# Ranking nanobody mutants against PriB

The target is replication restart protein PriB.

Target sequence: MVTTNRLVLSGTVCKTPVRKVSPSGIPHCQFVLEHRSTQQEAGFSRQTWCRMPIVVSGQQSQALTHSITVGSQLTVEGFISCHQGRNGLNKLVLHAEQIEFIDSGD

Starting nanobody, numbered sequentially rather than by an antibody scheme: EVQLVESGGGVVQPGGSLRLSCAASGFSIRGYHMYWYRQAAGIERELIASINVGGATYYVDSVKGRFTISRDNSENTMYLQMNSLRAEDTGLYYCAAIRAKRIRLRNPKTYWGQGTLVTVSS

In silico complex, binder last:
Amino acid sequence: MVTTNRLVLSGTVCKTPVRKVSPSGIPHCQFVLEHRSTQQEAGFSRQTWCRMPIVVSGQQSQALTHSITVGSQLTVEGFISCHQGRNGLNKLVLHAEQIEFIDSGD
Amino acid sequence: EVQLVESGGGVVQPGGSLRLSCAASGFSIRGYHMYWYRQAAGIERELIASINVGGATYYVDSVKGRFTISRDNSENTMYLQMNSLRAEDTGLYYCAAIRAKRIRLRNPKTYWGQGTLVTVSS
Repeated sequence: MVTTNRLVLSGTVCKTPVRKVSPSGIPHCQFVLEHRSTQQEAGFSRQTWCRMPIVVSGQQSQALTHSITVGSQLTVEGFISCHQGRNGLNKLVLHAEQIEFIDSGD
Repeated sequence: EVQLVESGGGVVQPGGSLRLSCAASGFSIRGYHMYWYRQAAGIERELIASINVGGATYYVDSVKGRFTISRDNSENTMYLQMNSLRAEDTGLYYCAAIRAKRIRLRNPKTYWGQGTLVTVSS
């Protein structure tokens, strides 16, 4: 039995990606995806928005991350996890496994 | 068949210029992020410049201000204009392409050219 942990979110990159290397030597690229949409809930339209922290981890992914800039419109798919932030509050982070650039022209 | 073919490499003196081309066949570059890599002898291939599907560019510090990446989707070709060349720019230059739609980050499908040699010597 597989336990599902999958989030798919579309949005616009609203902060410049930041690159870090973990103590274990694994490179990470972190950015923030701003989502806005209208959803149907209980028969009514609801305006939604969020800013989701995204992390892209691993050496093989780092070249692609140089294609991500503020204003990039992306769909990101992956798994979510909570991480304790610098101020001690938990932050939800989307660990990216798949990215699509919406304005690709493909 | 999907191919990327680099051209424009050669021997040039320090301070000189070269323009590399990366011509694609079997697919349209319009939907692809395009990259230039460089490999000096005994060193792993390194990314030096990229241009995404929207035209945004990235350069490593060692080439910024000297190299200009561009793309012409109608000619299905990417270019690298290299100015103020230095001896440390010597190496094999590869183009690469990654499809912008549905990129799997664990194992992204990357198309590679065969490389074109640039030698900067006095």

All structures and binding effects here are computed rather than measured, and they may be mistaken.

## S50H

Here S50H lowers predicted binding relative to the starting design, which remains the running best. Neither nanobody can be placed reliably on PriB, so contacts cannot explain this CDR2 replacement. Histidine's ring may need more room than the serine site offers.

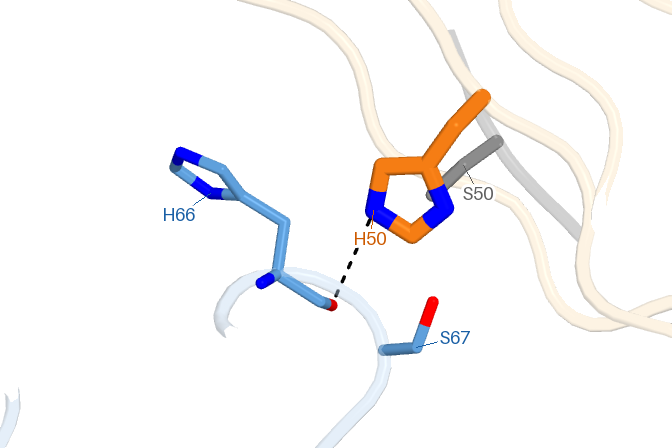
S50H beside target H66 and S67, with the old side chain in gray, the new one in orange and target residues in blue. Each close-up shows one of several predicted models, with close polar atoms joined by dashes; the discussion ignores those that don't recur across predictions.

## L105K

L105K likely disfavors complex formation and is dropped. It puts a positive charge in place of a hydrophobic CDR3 side chain. Losing nonpolar surface could be the cost, though both poses are uncertain.

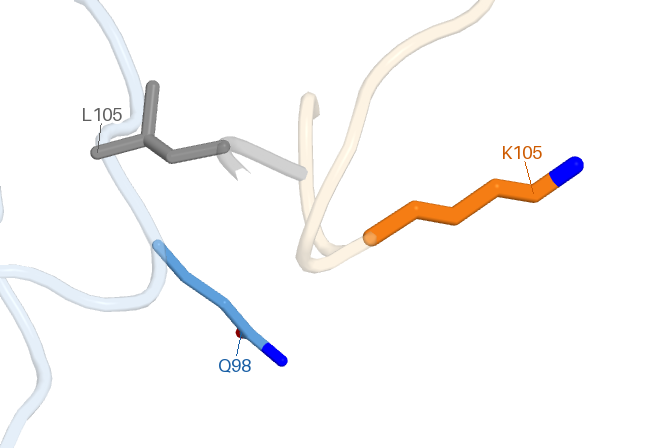
L105K near target Q98, with the old binder overlaid on the new pose.

## L105F

Mutant L105F is modelled as roughly equivalent to the running best, so leucine stays. There is still no dependable pose, but tolerating phenylalanine better than lysine suggests that hydrophobic character matters more here than exact shape.

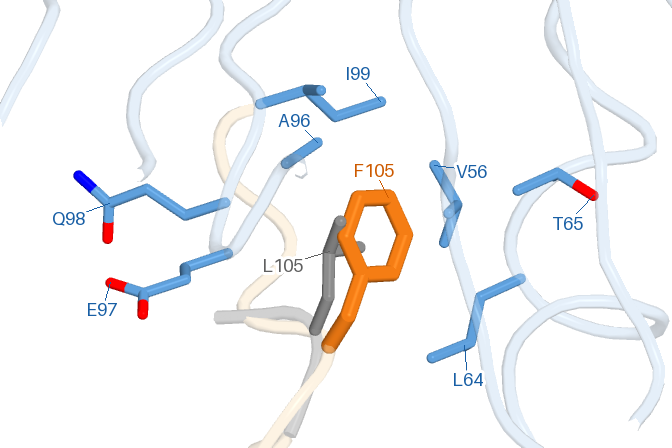
L105F among target residues including V56, L64, A96 and I99.

## L105N

Checked in silico, L105N looks like a downgrade. Asparagine is close to leucine in size but polar. Although the contacts remain unresolved, the three replacements together point to a preference for a nonpolar side chain.

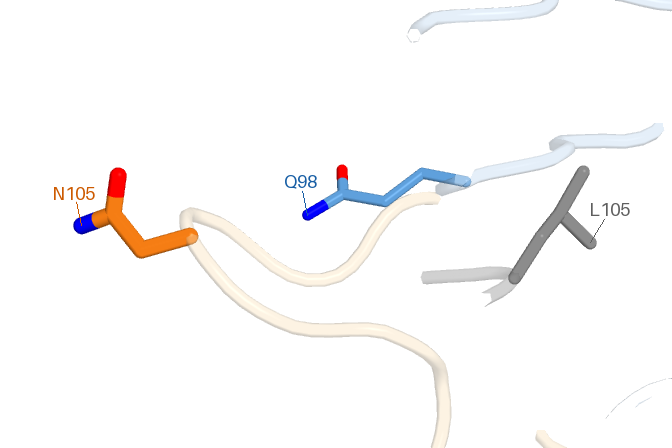
L105N near target Q98, with the old binder overlaid on the new pose.

## K101Q

Relative to the running best, K101Q is predicted to be detrimental to binding. Glutamine keeps this CDR3 position polar but shortens it and removes its charge. Without a trustworthy pose, either could be responsible.

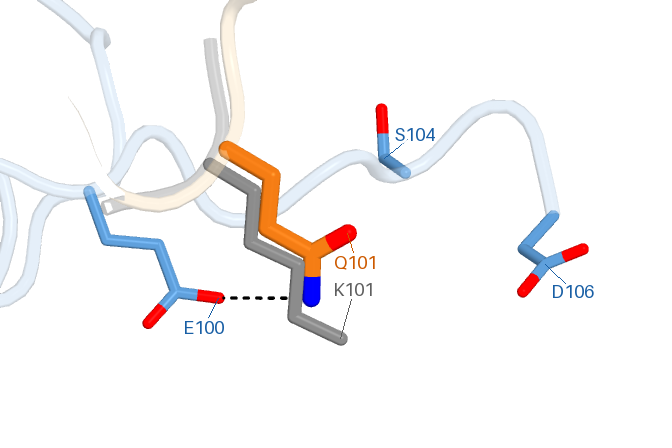
K101Q with target E100, S104 and D106.

## S50N

Introducing S50N leaves predicted affinity about unchanged. This mutant does have a credible pose, in which the asparagine rests against target H66 and hydrogen-bonds to its backbone. The amide may fit more easily than histidine's ring, but a plausible hydrogen bond does not guarantee a gain, and serine stays.

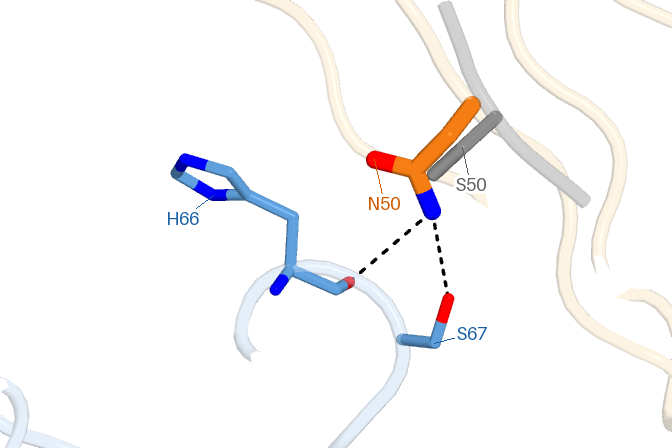
S50N beside target H66 and S67.

## R30H

Here R30H keeps predicted binding steady and is not carried forward. A shorter, mostly neutral side chain replaces arginine in CDR1. The charge seems dispensable in this background, though neither pose is clear enough to show why.

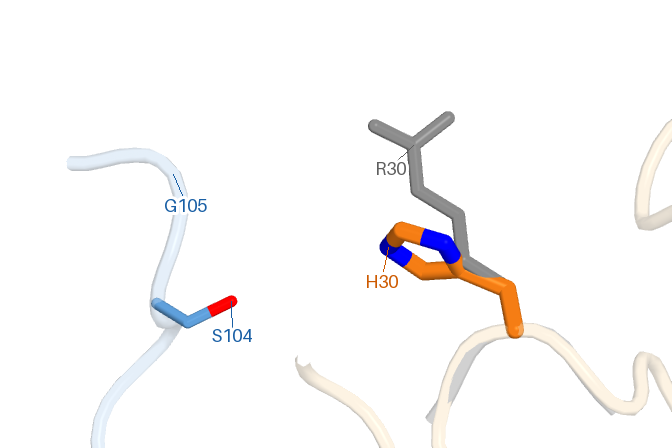
R30H near target S104 and G105.

## A100E

A100E is expected to disfavor complex formation. It adds both length and negative charge to a small CDR3 residue, and the uncertain structures cannot separate those effects.

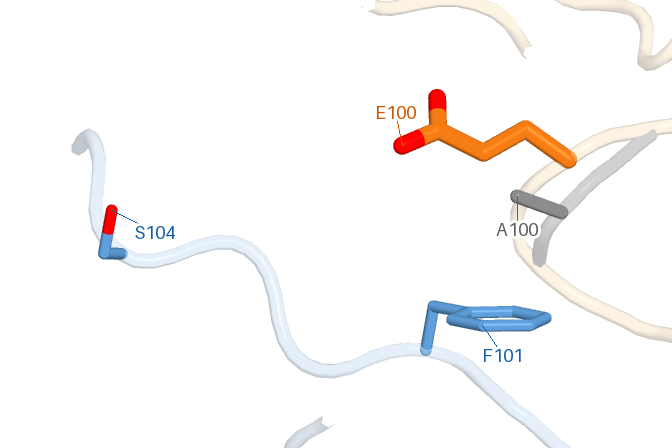
A100E with target F101 and S104.

## A100Y

Mutant A100Y behaves as a poorer binder in the predictions, again without a settled pose. Tyrosine is neutral, so its shared result with glutamate suggests that added bulk is the problem. Alanine stays.

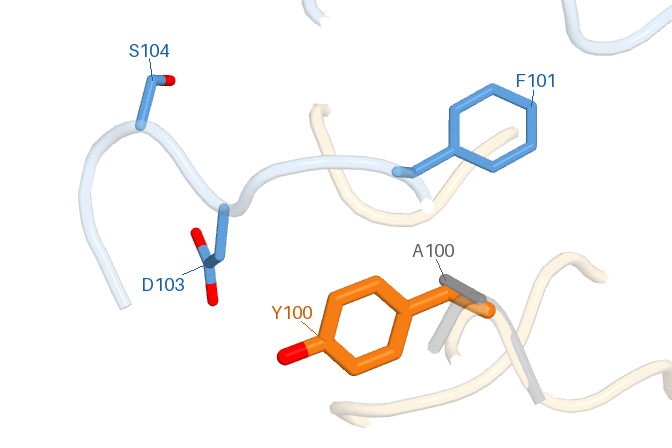
A100Y with target F101, D103 and S104.

## H33E

Checked computationally, H33E looks like a step down. It trades a mostly neutral ring in CDR1 for a carboxylate. The charge may be unwelcome, but there are no reliable contacts to confirm that.

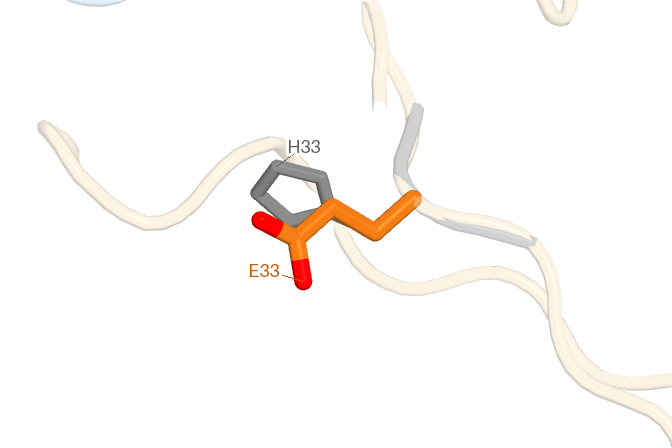
H33E with the old binder overlaid on the new pose and no target residue close enough to draw.

## N52W

N52W is predicted to be detrimental to binding PriB, so the starting design is still the running best. Tryptophan could crowd CDR2 or remove a useful polar interaction; the ambiguous poses leave this open.

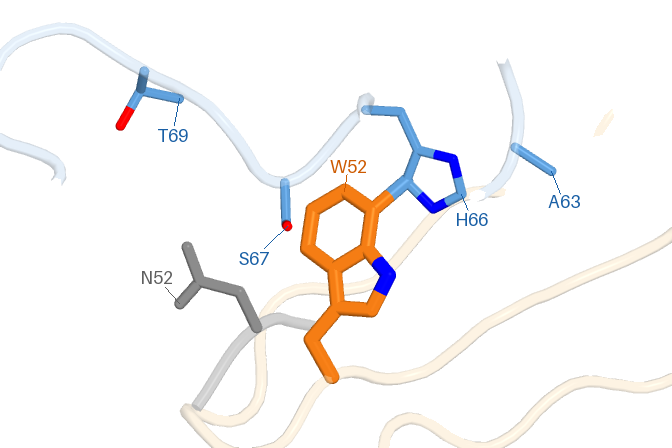
N52W with target A63, H66, S67 and T69.

## V53I

Introducing V53I greatly increases predicted affinity, and this mutant becomes the running best. The CDR2 side chain grows by one carbon while staying branched and hydrophobic, and the nanobody now adopts a well-defined pose.

Yet I53 only grazes target F101. Extra reach toward that aromatic ring may help, but so light a contact does not explain so large a gain.

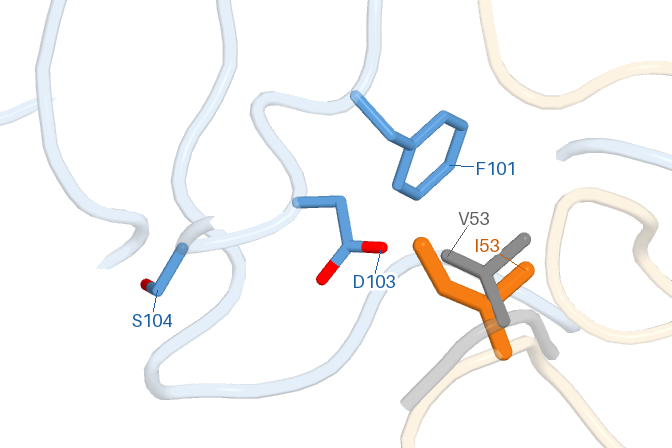
V53I with target F101, D103 and S104.

## H33R

Here H33R, made on top of V53I, sharply lowers predicted binding. In the running best, binder H33 lies against target S67 and F101. With arginine, the nanobody can no longer be placed with confidence.

Glutamate also fares poorly here, albeit in the starting background. A reasonable inference is that this partly nonpolar site resists charge of either sign, since charged groups are costly to pull out of water.

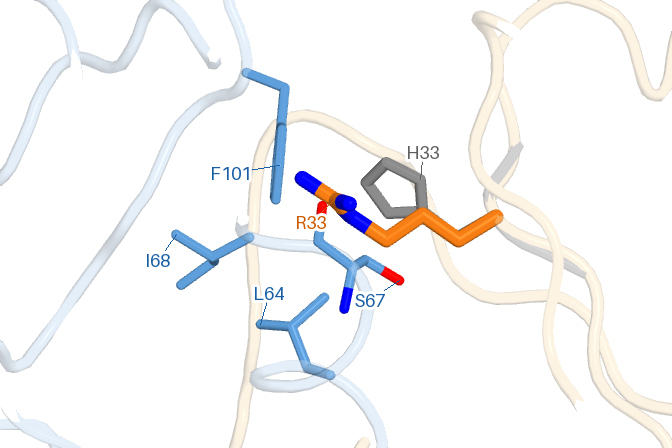
H33R overlaid on the earlier design's pose, with target L64, S67, I68 and F101.

## Y35N

Y35N is expected to strongly disfavor complex formation. This CDR1 tyrosine does two jobs in the running best, pressing against target A63 and hydrogen-bonding to target S67. The mutant has no reliable pose.

Asparagine can form hydrogen bonds too, but it probably lacks the reach and broad packing surface needed here. Tyrosine stays.

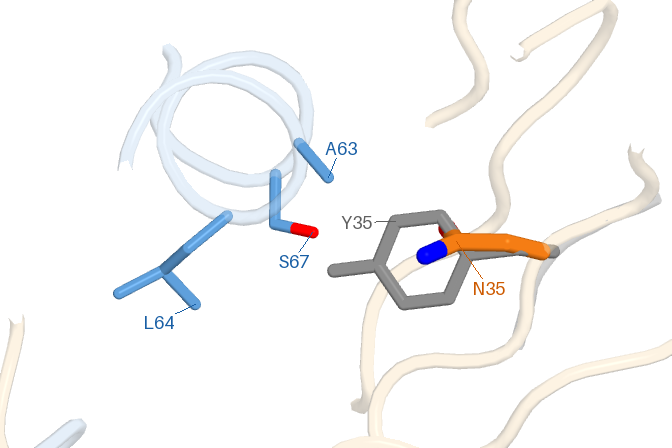
Y35N with target A63, L64 and S67.

## I103L

Mutant I103L is modelled as a far weaker binder than the running best. In CDR3, I103 nestles against target L64 and F101, while its backbone hydrogen-bonds to that of target I99. Leucine keeps the backbone bond and the L64 contact but loses F101.

Elsewhere, binder L105 gains a backbone hydrogen bond to target S61, and binder framework residue L47 loses contact with target A63. Leucine and isoleucine differ only in where they branch, so the likely issue is shape: isoleucine seems better built to span both hydrophobic partners, and it is retained.

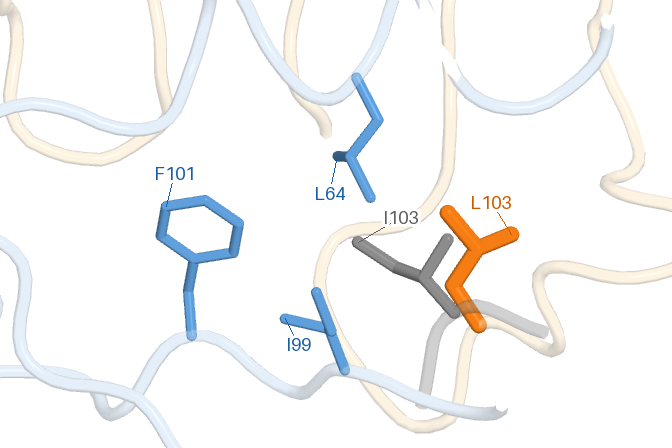
I103L with target L64, I99 and F101.

## H33L

Checked in silico, H33L looks like an upgrade, making V53I+H33L the running best. Leucine preserves histidine's contacts with target S67 and F101 and also reaches target L64. An uncharged, nonpolar side chain plausibly suits this patch, consistent with the poor results for glutamate and arginine.

Other contacts shift as well. Binder I53 now sits properly against target F101 and binder I103 packs with target I99, while binder P108 eases away from target Q60. The benefit may therefore come from better packing across several loops.

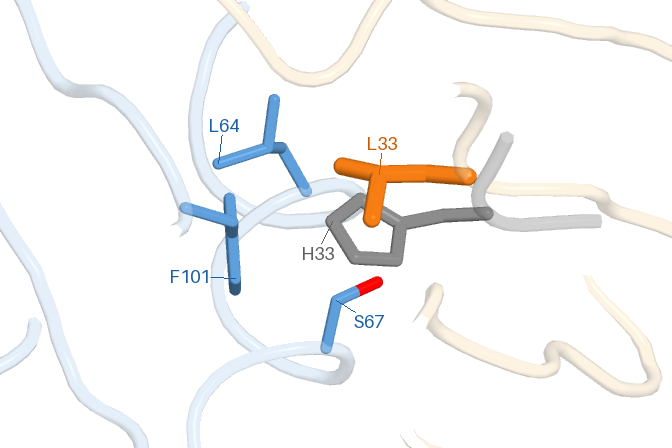
H33L with target L64, S67 and F101.

## P108I

Relative to the running best, P108I is predicted to be beneficial for binding, and it is kept. The CDR3 proline only brushes target Q60, whereas isoleucine settles against S61 and L64 on the target's helix.

Binder L33 and I98 both lose contact with target L64 in exchange. Isoleucine at 108 may cover that hydrophobic side chain more effectively, and removing proline's backbone constraint could also let the loop adjust.

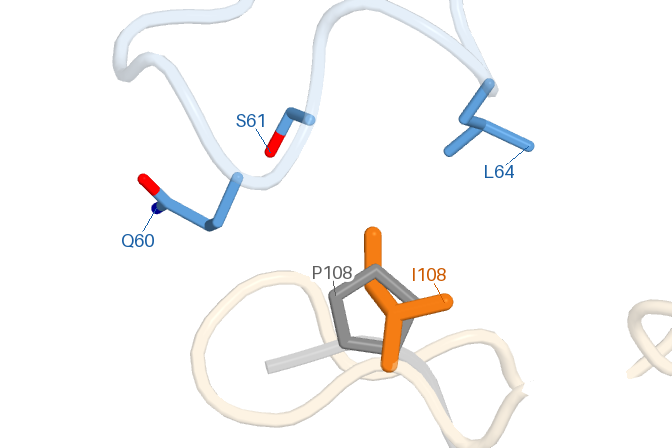
P108I with target Q60, S61 and L64.

## H33L+V53I+P108I

The best design overall carries H33L+V53I+P108I. It is predicted to bind far better than the starting nanobody, with a confidently modelled interface.

Final sequence: EVQLVESGGGVVQPGGSLRLSCAASGFSIRGYLMYWYRQAAGIERELIASINIGGATYYVDSVKGRFTISRDNSENTMYLQMNSLRAEDTGLYYCAAIRAKRIRLRNIKTYWGQGTLVTVSS

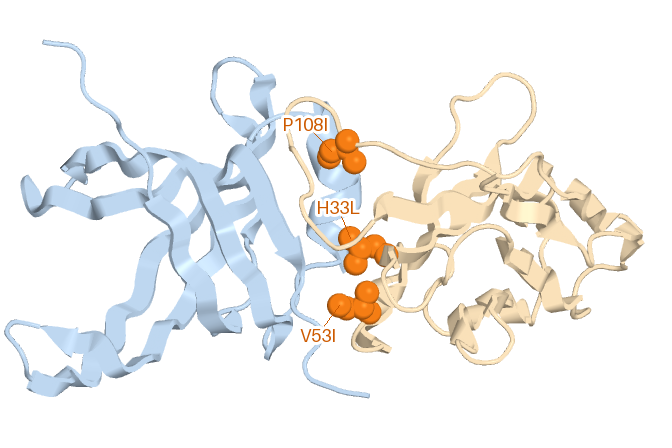
The whole final complex, with PriB in pale blue, the nanobody in pale orange and the side chains of H33L+V53I+P108I as orange spheres.

## What PriB wants from a binder

The predictions favor well-fitted aliphatic side chains around target L64, I99 and F101. Binder L33 and I53 meet F101, binder I108 covers S61 and L64, and binder I103 touches L64, I99 and F101. Binder L105 extends this surface toward target V56 and A96, and its position appears to need a hydrophobic residue.

The modelled CDR3 also pairs with a target strand through backbone hydrogen bonds, from binder A100, I103 and L105 to target F101, I99 and E97, respectively. Along this stretch, small alanine is favored at binder position 100, and lysine at 101, where it lies against target E100.

Around target S67, the predictions favor keeping binder Y35 and N52, which both hydrogen-bond to that residue. Binder L47 and Y58 rest against target H66, though neither is varied. Binder R30 forms a salt bridge with target D103, but its importance is uncertain because histidine does about as well in the starting background.

On the binder, the predictions argue against charge at 33, polar residues at 105, bulky replacements at 50, 52 and 100, and a short side chain at 35. They also disfavor leucine at 103, where even moving a single branch carries a large predicted cost.